Designing an antibody against ribosomal protein bL9

The target is large ribosomal subunit protein bL9 from Candidatus Azambacteria: MKVILLQDIPKMGKAGDVKTVADGFARNFLFPRGMAKPATESAIKEAEQQKAAREKKAEEELQAIEALAEAVDGLELKVPVRVPENPAGEKKRAYGGVNAEMLADYLQKEGFSKIEKKNVALETPLKEVGEYPVKLEFDHGIEAEIKVILAEEEPPRPTEE

The starting antibody Fv, numbered sequentially along each chain, is: VH: EVQLVESGGGLVQPGGSLRLSCAASGFIFIYSNMNWVRQAPGKGLEWVANIGPVKGGTYYVDSVRGRFTISRDNAKNSLYLQMNSLRAEDTAVYYCARLPKPYQFYQGIEYSYWGQGTLVTVSS VL: DIQMTQSPSTLSASVGDRVTITCRASQSISNYLAWYQQKPRKAPKLLIYKASSLQSGVPSRFSGSGSGTEFTLTISSLQPDDFATYYCQQYDSIPYTFGGGTKVEIK

All structures and binding outcomes here come from prediction, and none has been measured.

1. Problem: What do heavy K101D and Y106N do to the starting design? Solution: The pair is predicted to be severely damaging. In the starting design, these CDR-H3 residues meet a target helix: heavy K101 forms a salt bridge with target E70, and heavy Y106 rests on target A67. The variant has no reliable pose. Facing a glutamate with aspartate and removing an aromatic ring could both contribute.

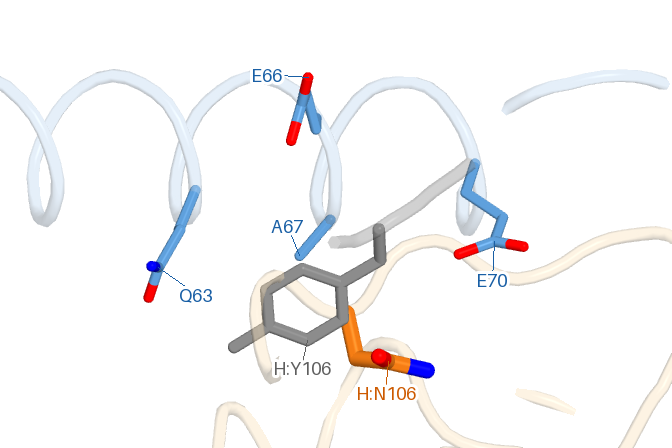
Heavy Y106N, overlaid on the earlier pose, is shown near target Q63, E66, A67 and E70, with the old side chain gray, the new one orange and the target blue. Here and below, any dashes link polar atoms that lie close in one sampled model; the text counts only contacts that most of the models share.

2. Problem: How does heavy F105W fare in CDR-H3? Solution: It is predicted to be deleterious. Heavy F105 lies against target E70, whereas the tryptophan variant cannot be placed with confidence. The larger ring may not fit this arrangement of the loop.

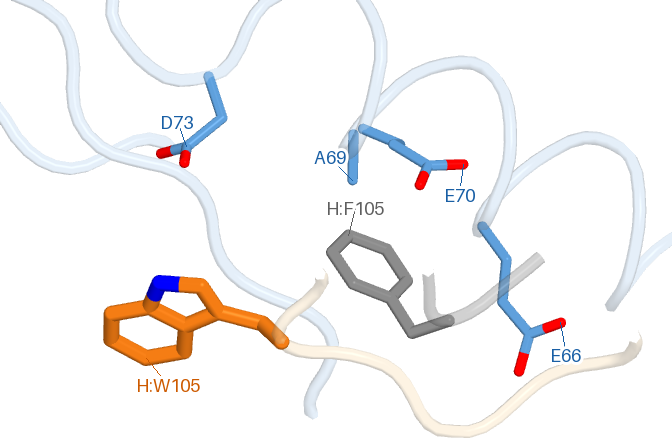
Heavy F105W is overlaid on the earlier pose beside target E66, A69, E70 and D73.

3. Problem: What follows from heavy Y31R with Q104A? Solution: The combination is predicted to be strongly deleterious, leaving the pose uncertain. Heavy Y31 in CDR-H1 covers target A67, L68 and A71, while heavy Q104 in CDR-H3 only grazes target E70. Arginine seems a poor match for that nonpolar helix face, though neither replacement is tested alone.

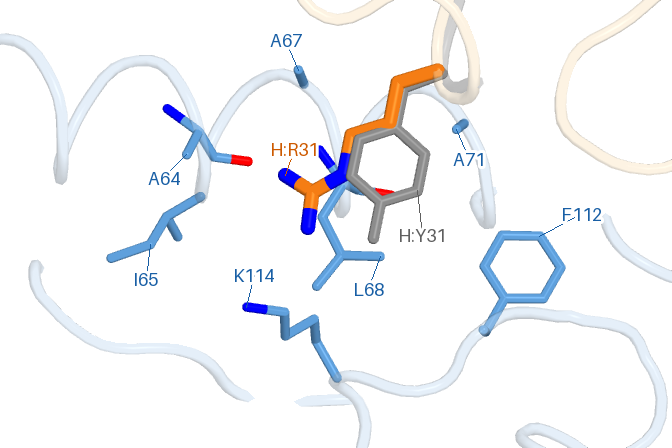
Heavy Y31R is overlaid on the earlier pose near target A67, L68, A71 and F112.

4. Problem: What is the effect of heavy E110S in CDR-H3? Solution: This replacement is predicted to be beneficial, and the variant becomes the best design so far. The glutamate has no stable target contact, and the serine only brushes target E70, but the pose shifts. Heavy R98 gains a salt bridge with target E70, heavy K101 hydrogen-bonds to that residue's backbone, and the heavy Q104 backbone bonds to target D73. Removing a negative charge probably lets the loop settle against this acidic surface.

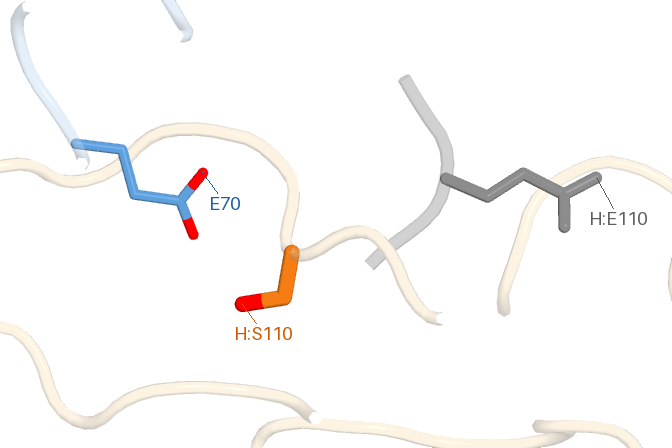
Heavy E110S is shown near target E70, with the old binder overlaid on the new pose.

5. Problem: What happens with heavy Y103L and Q104R in CDR-H3? Solution: Together they are predicted to be advantageous, and both are carried forward. Heavy Y103 only skims target D73, whereas leucine packs against target E70. Heavy R104 retains the glutamine's backbone hydrogen bond to target D73 and its contact with target G74. Closer packing or added positive charge near acidic residues may explain the gain.

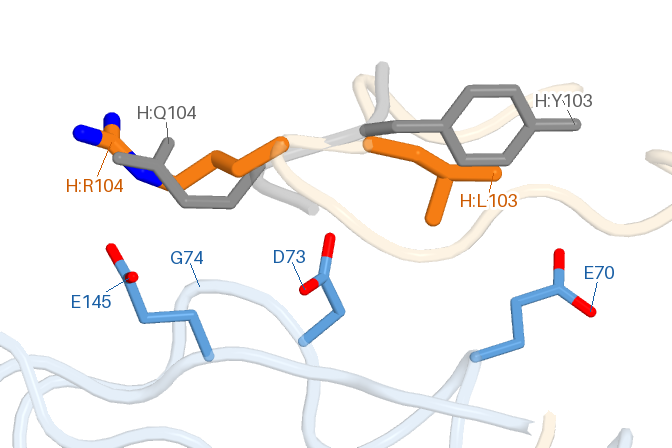
Heavy Y103L and Q104R appear with target E70, D73, G74 and E145.

6. Problem: How does the design respond to heavy Y31P? Solution: The change is predicted to be highly damaging. The tyrosine's contacts with target A67, L68 and A71 give way to an unresolved pose. Proline cannot cover as much surface and may also distort CDR-H1.

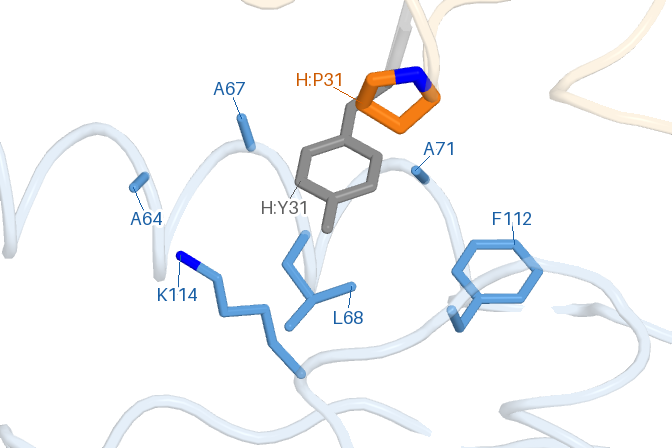
Heavy Y31P is overlaid on the earlier pose near target A67, L68 and A71.

7. Problem: What does heavy Y106F change? Solution: It is predicted to be neutral and is not kept. Heavy Y106 now lies against target A69, E70, D73 and I142, with a backbone hydrogen bond to D73. Phenylalanine preserves all of this and adds target E66, while heavy R104 gains a salt bridge with target E145. The hydroxyl appears dispensable, and the extra contacts bring no clear benefit.

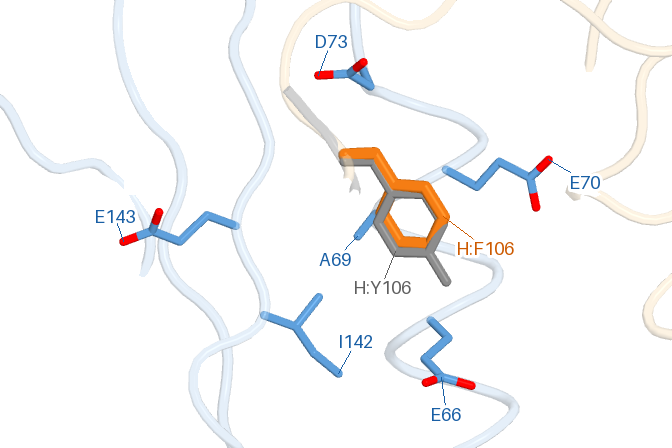
Heavy Y106F is shown among target E66, A69, E70, D73, I142 and E143.

8. Problem: What comes of heavy Y31A? Solution: Alanine is predicted to be strongly deleterious. The packing on target A67, L68 and A71 gives way to no dependable pose. Since alanine brings neither arginine's charge nor proline's backbone constraint, loss of the aromatic ring is the likeliest common cause in all three variants.

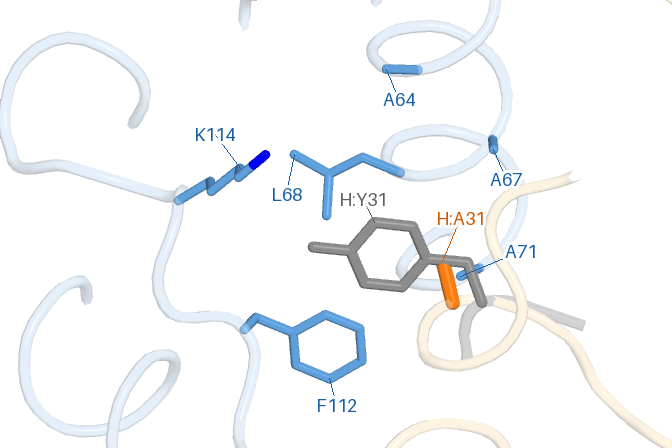
Heavy Y31A is shown near target A64, A67, L68, A71 and F112.

9. Problem: How do heavy R104Y and F105P perform together? Solution: They are predicted to be very damaging. Both original residues hydrogen-bond through their backbones to target D73; heavy R104 also meets target G74, and heavy F105 meets target A144 and E145. Afterwards, the tyrosine scarcely reaches D73 and the proline has no lasting contact. Heavy K101 loses its bond to the target A71 backbone, and heavy Y106 leaves target A69 and E70. Proline lacks a backbone NH and could disrupt the loop, but the tyrosine may share responsibility.

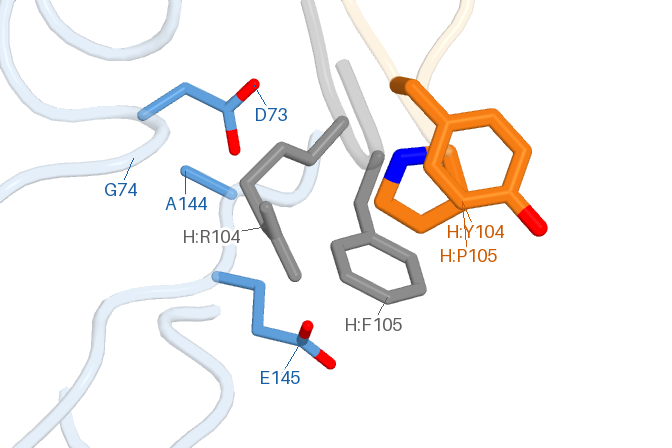
Heavy R104Y and F105P appear with target D73, G74, A144 and E145.

10. Problem: What results from heavy I28S with I109D? Solution: This variant is predicted to be deleterious. Heavy I28 in CDR-H1 packs against target A64 and A67, while serine only grazes A67. Heavy position 109 in CDR-H3 stays at the fringe of target E70. Heavy K101 gains packing on target E70, but heavy R104 leaves target G74. Lost nonpolar contact and an acid near a glutamate are both plausible costs.

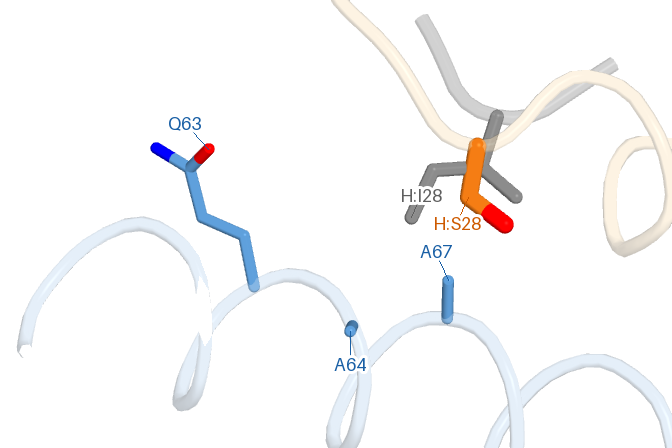
Heavy I28S is shown beside target Q63, A64 and A67.

11. Problem: What do heavy V54L and Y106R bring? Solution: The pair is predicted to be severely deleterious. In CDR-H2, leucine keeps valine's contacts with target G111 and F112. Heavy R106 retains target I142 and bonds to the target G141 backbone, but gives up the tyrosine's hold on target A69, E70 and D73. The pose shifts, and although heavy R104 gains a salt bridge with target E145, heavy K55, K101 and R104 each lose a contact. The missing ring is the more evident suspect, though it is not isolated.

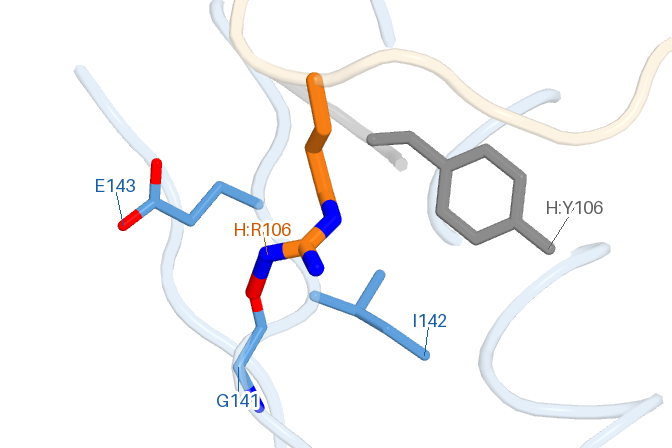
Heavy Y106R is shown near target G141, I142 and E143, with the old binder overlaid on the new pose.

12. Problem: How does heavy I109P turn out? Solution: It is predicted to be advantageous and joins the best design so far. Isoleucine makes only glancing contact with target E70, whereas proline sits against target E66 on the same helix. Proline may also steady CDR-H3 in a suitable shape.

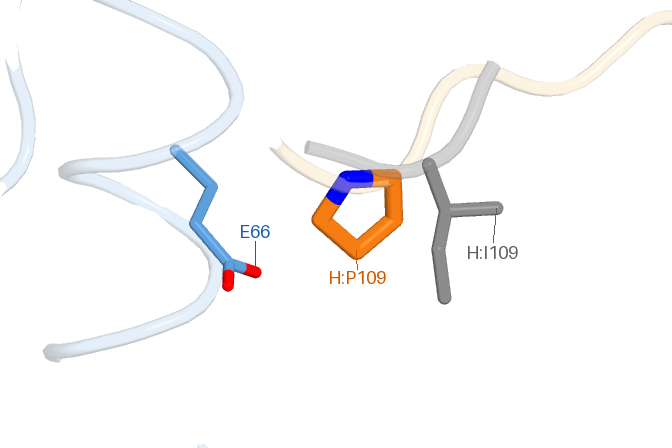
Heavy I109P is shown beside target E66.

13. Problem: What is the outcome of heavy I28T with P109H? Solution: This combination is predicted to be heavily damaging. Threonine loosens the isoleucine's packing on target A64 and A67, while histidine keeps the proline's contact with target E66. Heavy R104 leaves target G74, yet heavy K101 and L103 gain packing on target E70, and heavy Y111 hydrogen-bonds to target E66. These contacts do not explain so large a decline.

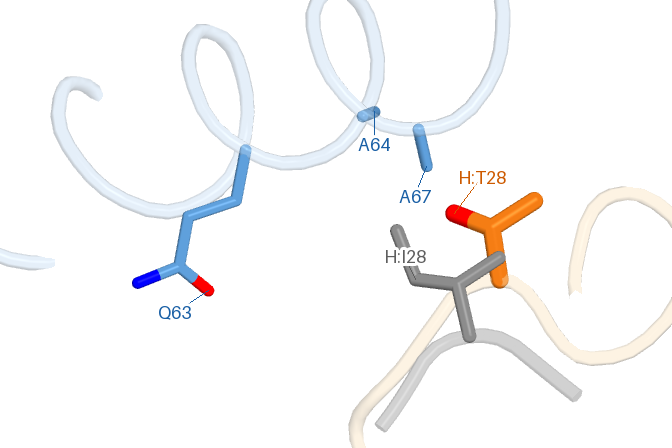
Heavy I28T appears with target Q63, A64 and A67.

14. Problem: How do heavy V54G and F105R affect the design? Solution: They are predicted to be beneficial, and both are retained. Heavy R105 keeps the phenylalanine's backbone bond to target D73 and its packing on target strand residues K135, E143, A144 and E145. It adds salt bridges with E143 and E145, despite the like charge of K135. Glycine largely gives up valine's contact with target G111 and F112, but heavy Y31 and P53 now reach F112. Heavy K55 gains a backbone bond with target E110, while heavy I28 leaves target A67. Better charge matching, a closer CDR-H2, or both may be responsible.

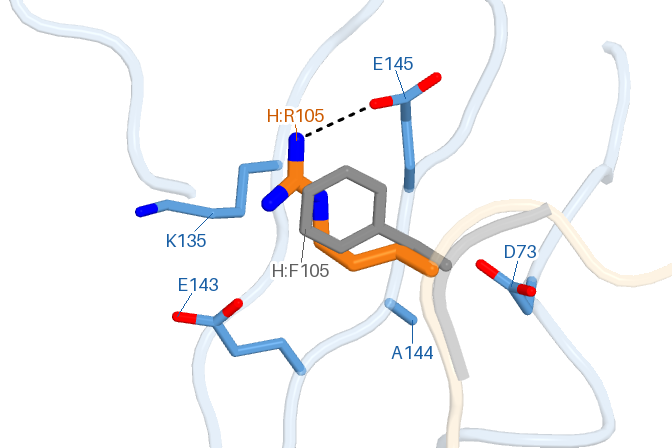
Heavy F105R is shown with target D73, K135, E143, A144 and E145.

15. Problem: What does heavy L103I do? Solution: It is predicted to be tolerated, with no clear gain, so leucine stays. Leucine now rests on target D73, which isoleucine only brushes, while heavy I30 gains contact with target G111. The exact branching here seems to matter little.

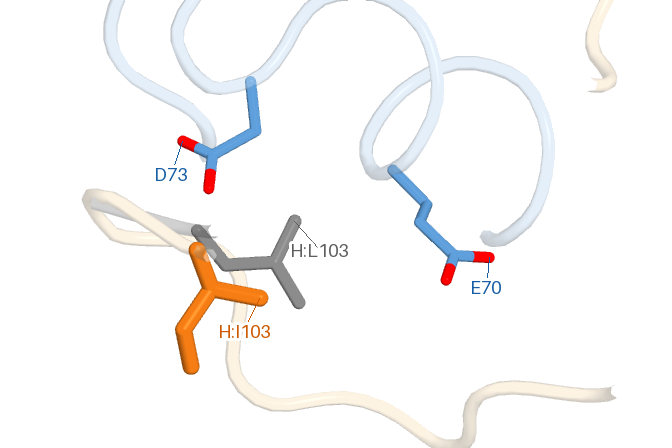
Heavy L103I appears beside target E70 and D73.

16. Problem: What follows from heavy R98N with Y106R in CDR-H3? Solution: The variant is predicted to be damaging. Asparagine forfeits the salt bridge with target E70. Heavy R106 still meets target A69, E70 and D73 and bonds to the target E143 backbone, but loses the tyrosine's packing on target E66 and I142 and its backbone bond to D73. Heavy K55 and K101 also lose hydrogen bonds, amid smaller packing changes. Either replacement could account for the decline.

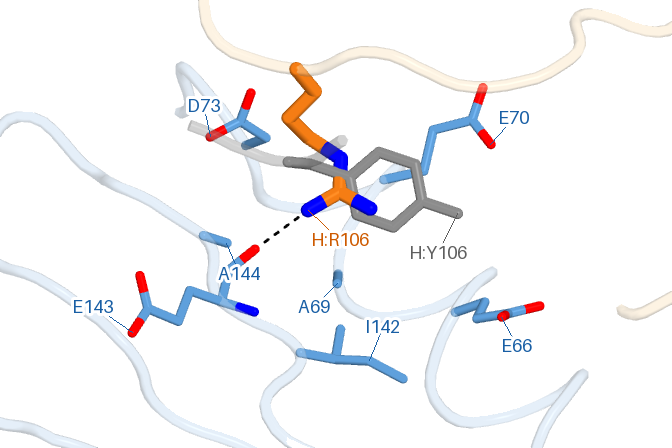
Heavy Y106R is shown among target E66, A69, E70, D73, I142 and E143.

17. Problem: How does heavy R105K compare? Solution: Lysine is predicted to be neutral, and arginine remains. The backbone bond to target D73 and the strand packing persist, while the salt bridges with target E143 and E145 and the close approach of like charge to target K135 disappear. Those bridges therefore seem inessential, or their loss may be offset by reduced repulsion.

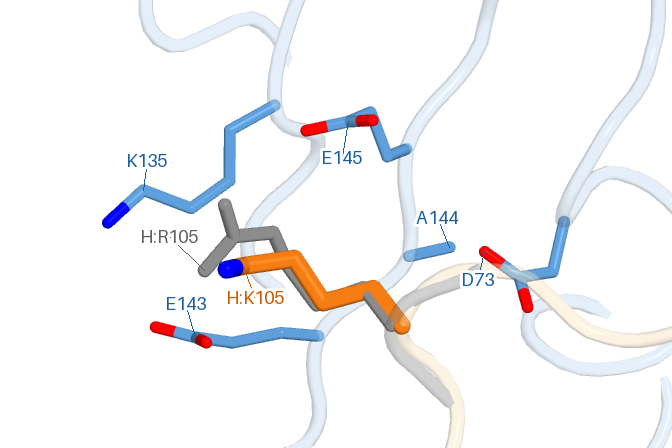
Heavy R105K is shown with target D73, K135, E143, A144 and E145.

The best design overall is variant 14, carrying heavy V54G, Y103L, Q104R, F105R, I109P and E110S. It has a confidently modelled interface and is predicted to be far better than the start. Its sequence is: VH: EVQLVESGGGLVQPGGSLRLSCAASGFIFIYSNMNWVRQAPGKGLEWVANIGPGKGGTYYVDSVRGRFTISRDNAKNSLYLQMNSLRAEDTAVYYCARLPKPLRRYQGPSYSYWGQGTLVTVSS VL: DIQMTQSPSTLSASVGDRVTITCRASQSISNYLAWYQQKPRKAPKLLIYKASSLQSGVPSRFSGSGSGTEFTLTISSLQPDDFATYYCQQYDSIPYTFGGGTKVEIK

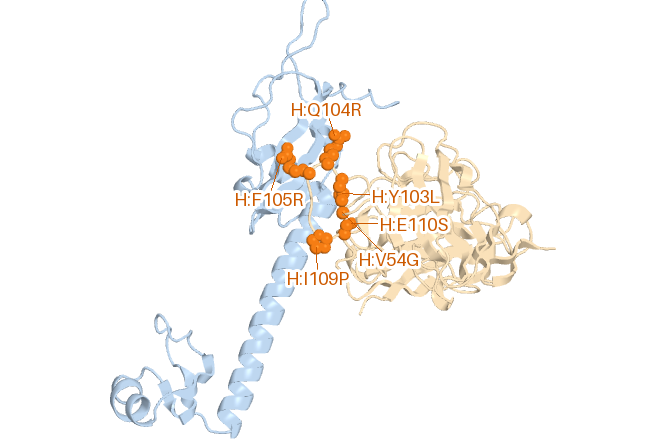
The final complex shows the target in pale blue, the binder in pale orange and the side chains that differ from the start as orange spheres.

The predictions favor an interface carried by the heavy chain. The nonpolar helix face at target A64, A67, L68 and A71 suits an aromatic ring at heavy 31, the clearest requirement, and probably a hydrophobic side chain at heavy 28. Heavy P53 and K55 engage the neighboring target residues K109, E110 and F112, with glycine accommodated at heavy 54.

Along the acidic stretch of target E66, E70 and D73, the predictions favor positive residues at heavy 98 and 101, proline at heavy 109 and serine at heavy 110. Heavy 103 accepts leucine or isoleucine, and heavy 106 tyrosine or phenylalanine. The backbone of heavy 104 to 106 holds target D73, with arginine at 104 and arginine or lysine at 105, which lies across target E143 to E145.

The predictions argue against removing the ring at heavy 31 and, in the starting pose, against tryptophan at heavy 105. With less certainty, because the evidence comes mostly from paired replacements, they also disfavor acidic residues in CDR-H3 near target E70, small polar residues at heavy 28, proline at heavy 105 and nonaromatic residues at heavy 106.